# Fitting a helical minibinder to a bacterial hemerythrin domain

The surface this binder covers is built from helices of a bacterial hemerythrin domain-containing protein. Acidic side chains crowd one part of it, while valines, leucines, histidines and basic residues make up much of the rest. The binder is a 75-residue miniprotein that lays two helices across this surface.

Target sequence: MTVMSILTSAAERVGFEVETEPSNAINLLESQHREVEALFKQLEETSDRAYKAREHLFEEIAQKLTHHAKIEEKLFYPEGRAADKDLTLEAYEEHEVMKHLISRIRRTETRDETFMAKCTVLKEVVEHHVKEEESDYFPKCKKTMSADELDELGLQMKTLYDRLQSQSSTRSSRKDH

Starting binder: SEVQEELDHLEEVYELLSEAMGYVADRLQRAIAKAKTPDEKRRVKALASLLSVLQGMADRALEEMEEAEEAIEEQ

In silico complex, binder last:
């Protein structure tokens, strides 16, 4: 029994409509941007001594950013290069800075006084990256990619992202040993 | 104090931004040395643009530090 058939059965019993529109590549990426933004907000709202919450929130941010960057680098950016070569290359290099910062923060204990400052720098780099993509790059990609191309790409990206998320949960559990 | 804690936080923000600028500057220097094709030259431009962005972030951190220092003087 598929999720779709379960939702259809529920809609028939309760009397609501099931939304079946596929998410396109840009909508997927924007939803992931919102998730990361919410996690940064939660991180900033932690109390000064909430070391475990900070550790958990940062690792969730790092995992989501890493997987988000990977689907962009492997699937989205190769197609988006036709829309704007300069912005595509800038996005790749911004990802390298984000990965560098994530590595630095991972080597920092959450009780370290510099931990939150490092997270602030990561947040600022991410915010710049997100703004540039959503304000400039994605609109250009929409002009060069058809709706069908964006839908097909979105499915591939979602499939890869979900696989990466599943694999990281398994690796994260083993790493805690 | 709260103002001193903010100043300490800003100093660490500036320190990490400076380190990130060094990371990009090193990549930029290596890219300049290798740049012969149009794509290699485009990457130089991308790294230079990113360095300017990080400089802007560092400049804003310094402005906030100056404001915090003025607040301490007024105590």

Every structure here is predicted, and every effect comes from comparing modelled interfaces, not from measurement. Each step alters the working design, meaning the best one so far. Changes are always in the binder.

## Step 1: V53T

Q: What happens when valine 53, on helix 2, becomes threonine?

A: The modelled interface improves. Valine rests against the target's H128, and threonine keeps that contact. The two are similar in shape, but threonine has a hydroxyl in place of a methyl. That may suit a polar histidine neighbor, although no new hydrogen bond appears. V53T joins the working design.

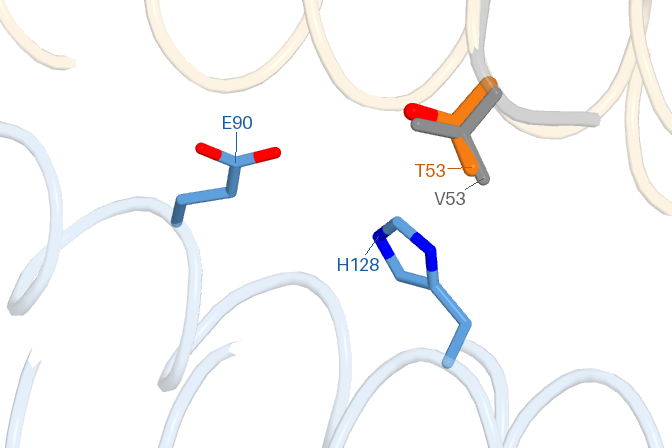
V53T beside target E90 and H128, with the old side chain in gray, the new one in orange and target residues in blue. The close-ups each come from a single predicted structure, whose polar contacts are dashed; the text counts only contacts that most of the models share.

## Step 2: L47Q

Q: How does glutamine compare with leucine at position 47 of helix 2?

A: Predicted affinity decreases. Leucine lies against the target's E93, and glutamine keeps that contact while adding a hydrogen bond to it. The contacts alone don't explain the loss, though burying a polar amide may cost more than the bond repays. L47 stays.

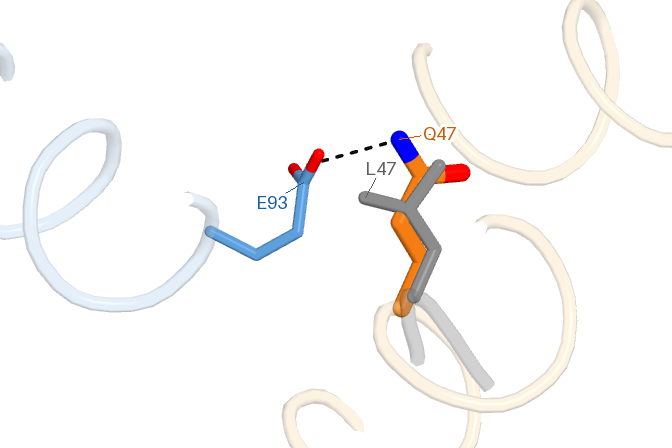
L47Q with target E93.

## Step 3: L50P

Q: What does proline do at position 50, within helix 2?

A: The modelled interface deteriorates sharply. Leucine sits among the target's E93, E94 and V97, whereas the variant cannot be placed reliably. Proline lacks both leucine's reach and the backbone NH that a helix uses for hydrogen bonding, so packing and helix probably both suffer. The change is dropped.

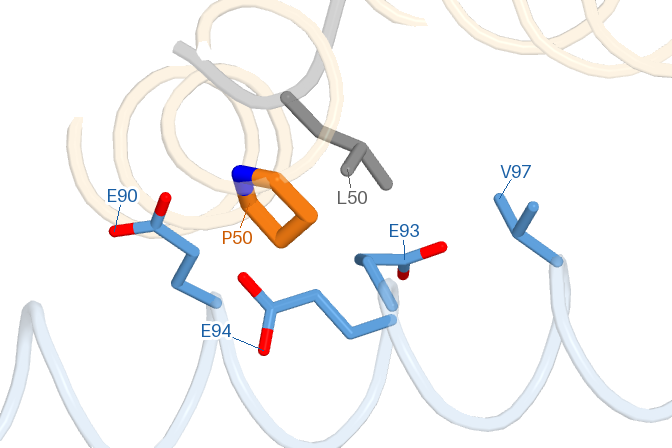
L50P laid onto the earlier pose, with target E90, E93, E94 and V97.

## Step 4: E12A, Y23L and L50D

Q: How do two changes on helix 1, E12A and Y23L, fare alongside L50D?

A: The calculation strongly disfavors the set. The original residues meet the target at T114 (binder E12), H100 (Y23) and E93, E94 and V97 (L50), and the variant has no dependable binding position. An aspartate among glutamates is a plausible source of repulsion, but the three effects cannot be separated. None is kept.

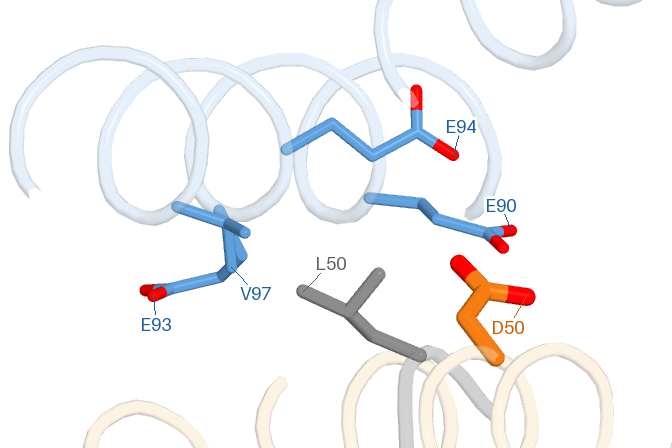
L50D laid onto the earlier pose, with target E90, E93, E94 and V97.

## Step 5: A20P

Q: What follows from replacing alanine 20, in helix 1, with proline?

A: This is predicted to impair binding severely. Alanine only grazes the target's L101, and proline presses against it more fully. However, binder L16 loses L101 and V121 while picking up A117, and binder V13 also loses V121. Binder E12 ends up near the like-charged target E113. Proline probably distorts the helix, disturbing the nonpolar contacts around it. A20 remains.

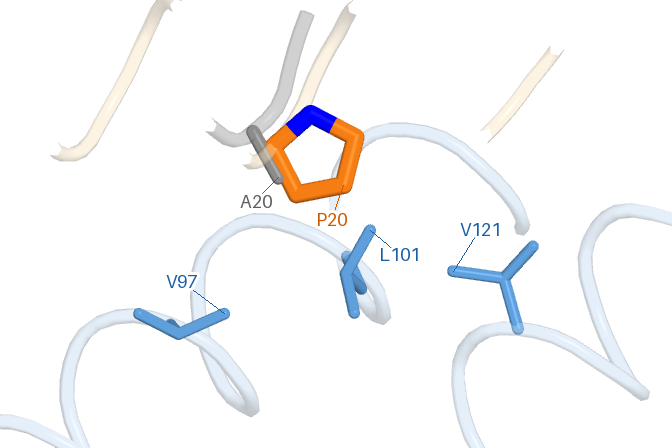
A20P with target V97, L101 and V121.

## Step 6: E19S

Q: What if glutamate 19, on helix 1, is shortened to serine?

A: The change is disfavored by the calculation. Glutamate lies against the target's H100 and R104, hydrogen-bonding to the histidine and forming a salt bridge with the arginine. Serine manages only a hydrogen bond to R104. Length and negative charge both appear useful here, and E19 is retained.

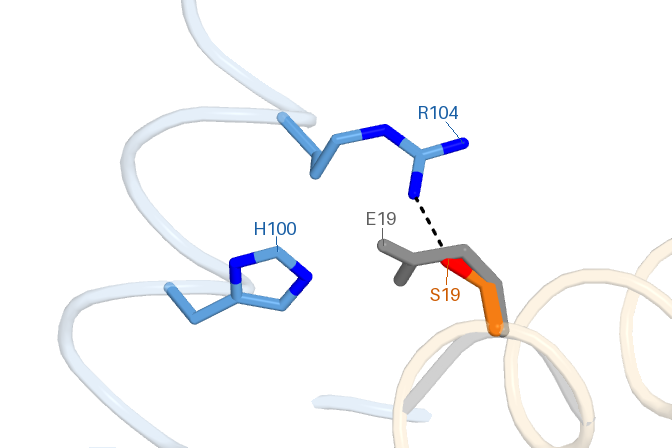
E19S with target H100 and R104.

## Step 7: H9F, A31L and L50V

Q: What is the combined effect of H9F and A31L on helix 1 and L50V on helix 2?

A: Predicted affinity falls. Histidine 9 touches the target's A117 and hydrogen-bonds to T120. Phenylalanine gives up that bond but contacts M116, A117 and T120, while binder V13 loses T120. Position 31 has no lasting target contact in either form. At 50, the shorter valine keeps E93 but no longer reaches E94 or V97. The lost packing may matter, though no single change is isolated. All three are discarded.

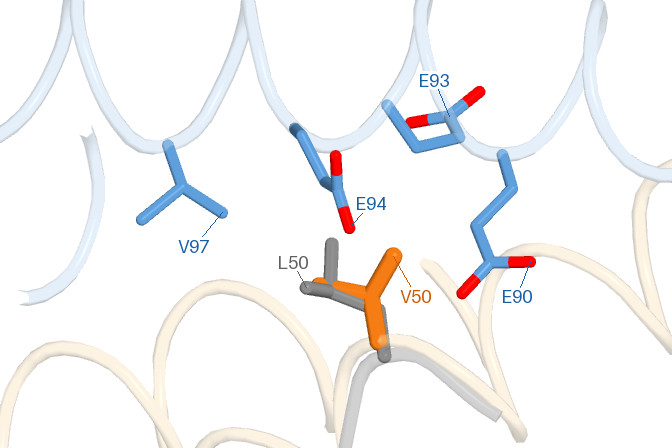
L50V with target E90, E93, E94 and V97.

## Step 8: R27Q

Q: How does the design respond to glutamine in place of arginine 27, on helix 1?

A: The modelled interface deteriorates greatly. Arginine forms a salt bridge with the target's E93 and lies along E96. With glutamine, the binder's placement becomes uncertain, which suggests that this acidic patch needs a long, positive partner. R27 stays.

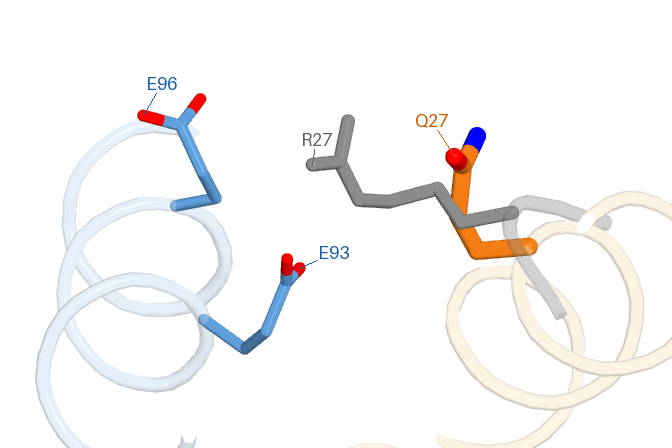
R27Q with target E93 and E96.

## Step 9: Y23T

Q: What happens when tyrosine 23, on helix 1, becomes threonine?

A: Predicted affinity drops steeply. The tyrosine rests against the target's H100, and the threonine variant yields no trustworthy complex. Threonine keeps a hydroxyl but has no broad ring to set against the histidine, and its branched shape is less suited to a helix. Either could contribute. Y23 is kept.

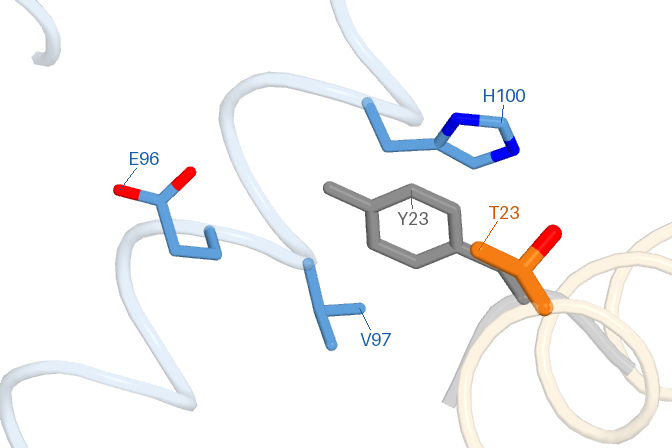
Y23T laid onto the earlier pose, with target E96, V97 and H100.

## Step 10: E12K

Q: What does reversing the charge at position 12 of helix 1 do?

A: It is predicted to impair binding. Glutamate touches the target's T114, while lysine touches E113, T114 and A117, without forming a salt bridge to E113. The wider contact does not account for the poorer result. The working design keeps E12.

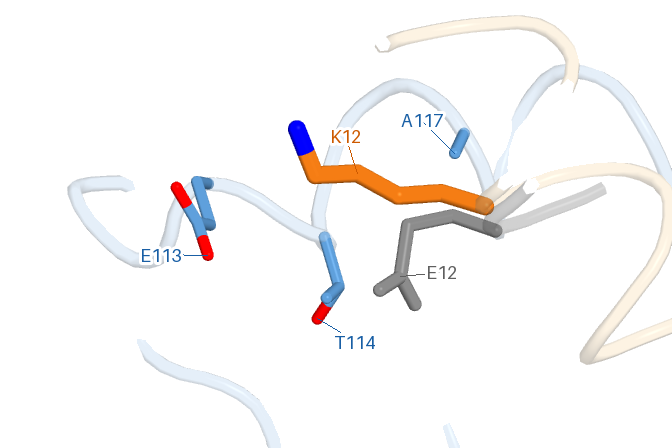
E12K with target E113, T114 and A117.

## Step 11: R43E

Q: And what about a charge reversal at position 43 of helix 2?

A: The calculation disfavors it heavily. Arginine makes a salt bridge with the target's E93, the same glutamate that binder R27 engages. The variant has no reliable pose, probably because an attraction is replaced by repulsion. R43E is set aside.

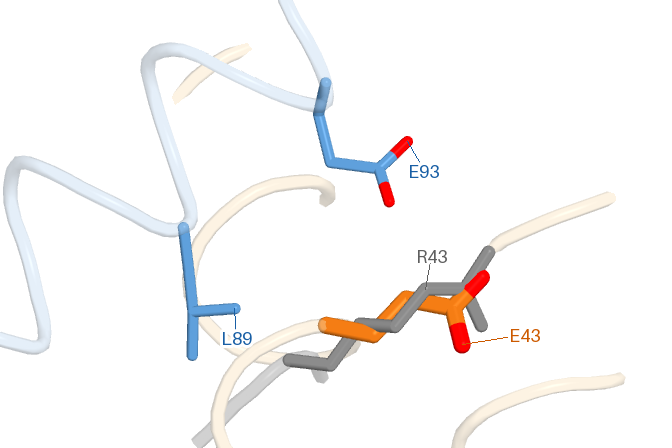
R43E laid onto the earlier pose, with target L89 and E93.

## Step 12: E19T, R27K and M57A

Q: How do E19T and R27K on helix 1 work together with M57A on helix 2?

A: The modelled interface deteriorates markedly, and the binder's position is left unresolved. Threonine removes the charge that binder E19 offers to the target's H100 and R104. Lysine keeps the charge facing E93 but lacks arginine's broad tip. Alanine removes the methionine that spans the target's E124, V125 and H128. Any of these could be responsible, and none is carried forward.

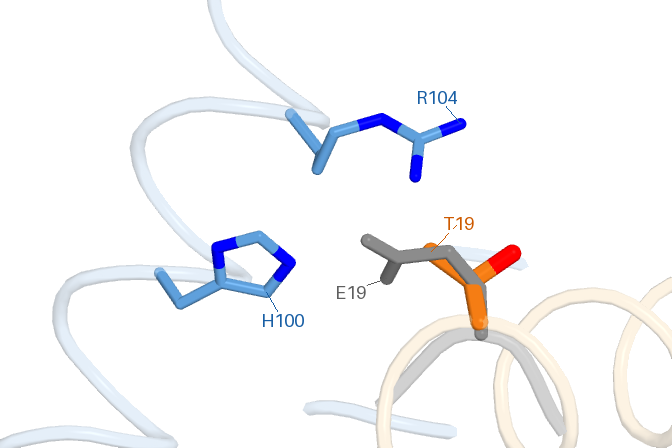
E19T laid onto the earlier pose, with target H100 and R104.

## Step 13: L47F

Q: How does phenylalanine fare at position 47?

A: Predicted affinity decreases sharply. Leucine's contact with the target's E93 gives way to a complex too uncertain to interpret. A rigid ring may be too bulky here. Together with the glutamine result, this suggests a preference for a medium-sized nonpolar side chain, so L47 stays.

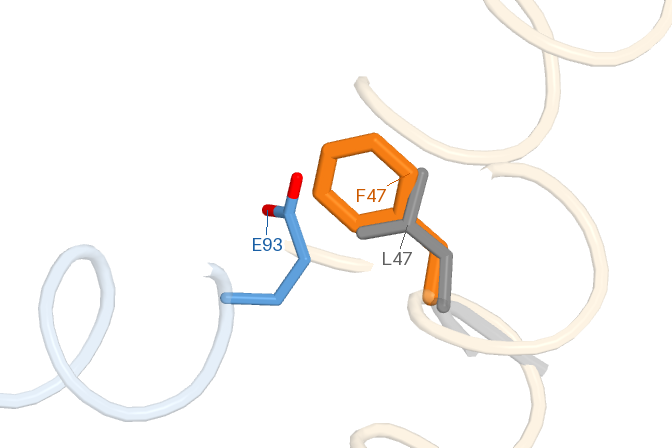
L47F laid onto the earlier pose, with target E93.

## Step 14: R43L

Q: What if position 43 carries an uncharged leucine?

A: This is predicted to impair binding greatly. Leucine cannot replace arginine's salt bridge to the target's E93, and no convincing pose emerges. Since neutral and acidic replacements both fare badly, losing the arginine appears costly even without added repulsion. R43 remains.

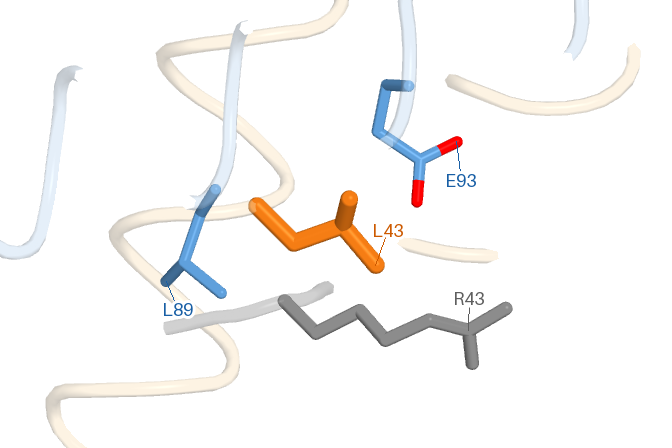
R43L with target L89 and E93.

## Step 15: L17I

Q: What comes of swapping leucine 17, on helix 1, for its isomer isoleucine?

A: The calculation strongly disfavors the swap. Leucine sits firmly against the target's V121, which isoleucine only brushes. Binder E19 also loses its packing against R104, and binder M57 its contact with E124. Moving the branch closer to the backbone seems to unsettle the fit beyond this one site. L17 is retained.

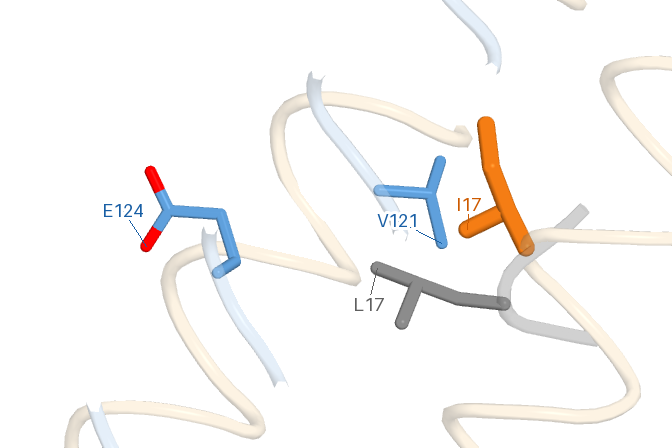
L17I with target V121 and E124.

## Step 16: V13K, I32L and R42A

Q: What results from V13K and I32L on helix 1, plus R42A on helix 2?

A: Predicted affinity increases. Lysine 13 keeps valine's contacts with the target's A117, T120 and V121, and adds a salt bridge to E124, which binder M57 stops touching. Its long carbon chain can cover nonpolar surface while its tip reaches the acid. Position 32 makes no persistent target contact before or after.

Arginine 42 lies against the target's K85, D86 and L89, bridging to D86 but sitting near the like-charged K85. Alanine only skims these residues, and binder D39 gains a salt bridge with K85. The new charge pairs and relieved repulsion may all help, but no change can be credited alone. All three enter the working design.

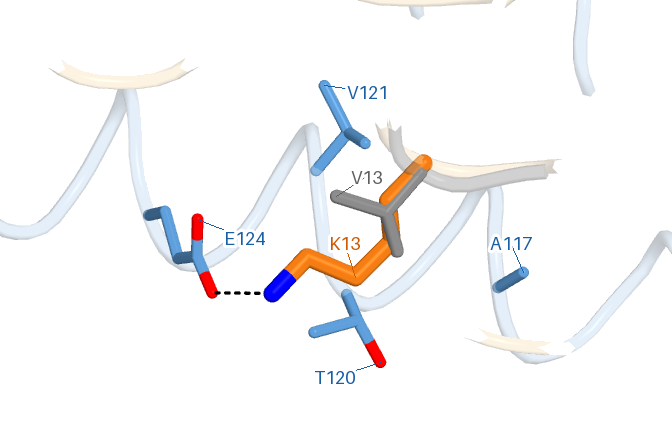
V13K with target A117, T120, V121 and E124.

## Step 17: E12I, Y23A and K45R

Q: What do E12I and Y23A on helix 1 do in combination with K45R on helix 2?

A: The modelled interface deteriorates substantially. Binder E12 touches the target's T114, Y23 touches H100, and K45 forms a salt bridge with D86. None of their replacements holds a stable contact. The binder shifts on the target, and its R27 loses contact with E96. Removing the tyrosine ring is a reasonable suspect given step 9, but is not isolated here. The set is dropped.

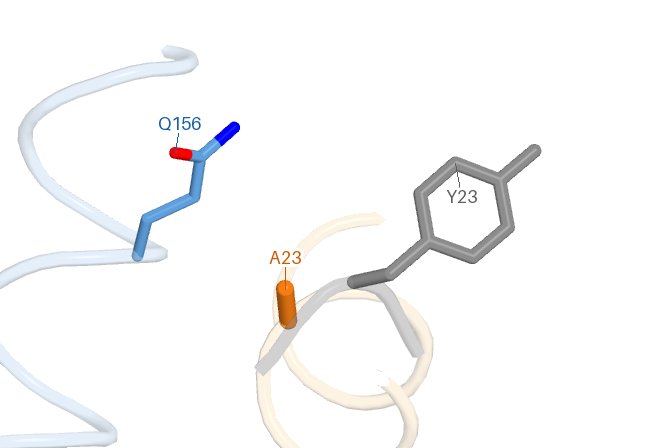
Y23A with the old binder laid onto the new pose, and target Q156 drawn.

## The final design

The best design overall is the one from step 16, carrying V13K, I32L, R42A and V53T. Its interface is confidently modelled, and it is predicted to bind better than the starting design.

Final binder: SEVQEELDHLEEKYELLSEAMGYVADRLQRALAKAKTPDEKARVKALASLLSTLQGMADRALEEMEEAEEAIEEQ

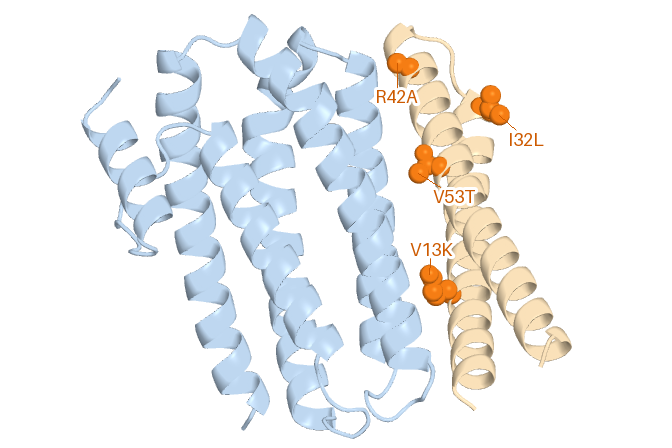
The final complex, with the target in pale blue, the binder in pale orange and the side chains that differ from the start as orange spheres.

## What this target wants

The predictions favor matched charges, above all arginines at binder positions 27 and 43 facing the target's E93. They also favor glutamate at 19 for the target's H100 and R104. Binder K13, D39 and K45 supply further salt bridges, though their individual worth is untested.

For packing, the predictions favor leucine at 17 against the target's V121, at 47 against E93, and at 50 reaching V97, with binder L16 covering L101 and V121. Tyrosine at 23 suits the target's H100, and threonine at 53 is preferred to valine beside H128.

The calculations argue against prolines within the contact helices, removing the arginines that face E93, shrinking positions 19 or 23, and lysine at 12. Even a near match such as isoleucine at 17 is predicted to be costly, and an extra contact or hydrogen bond does not by itself mean a better modelled interface.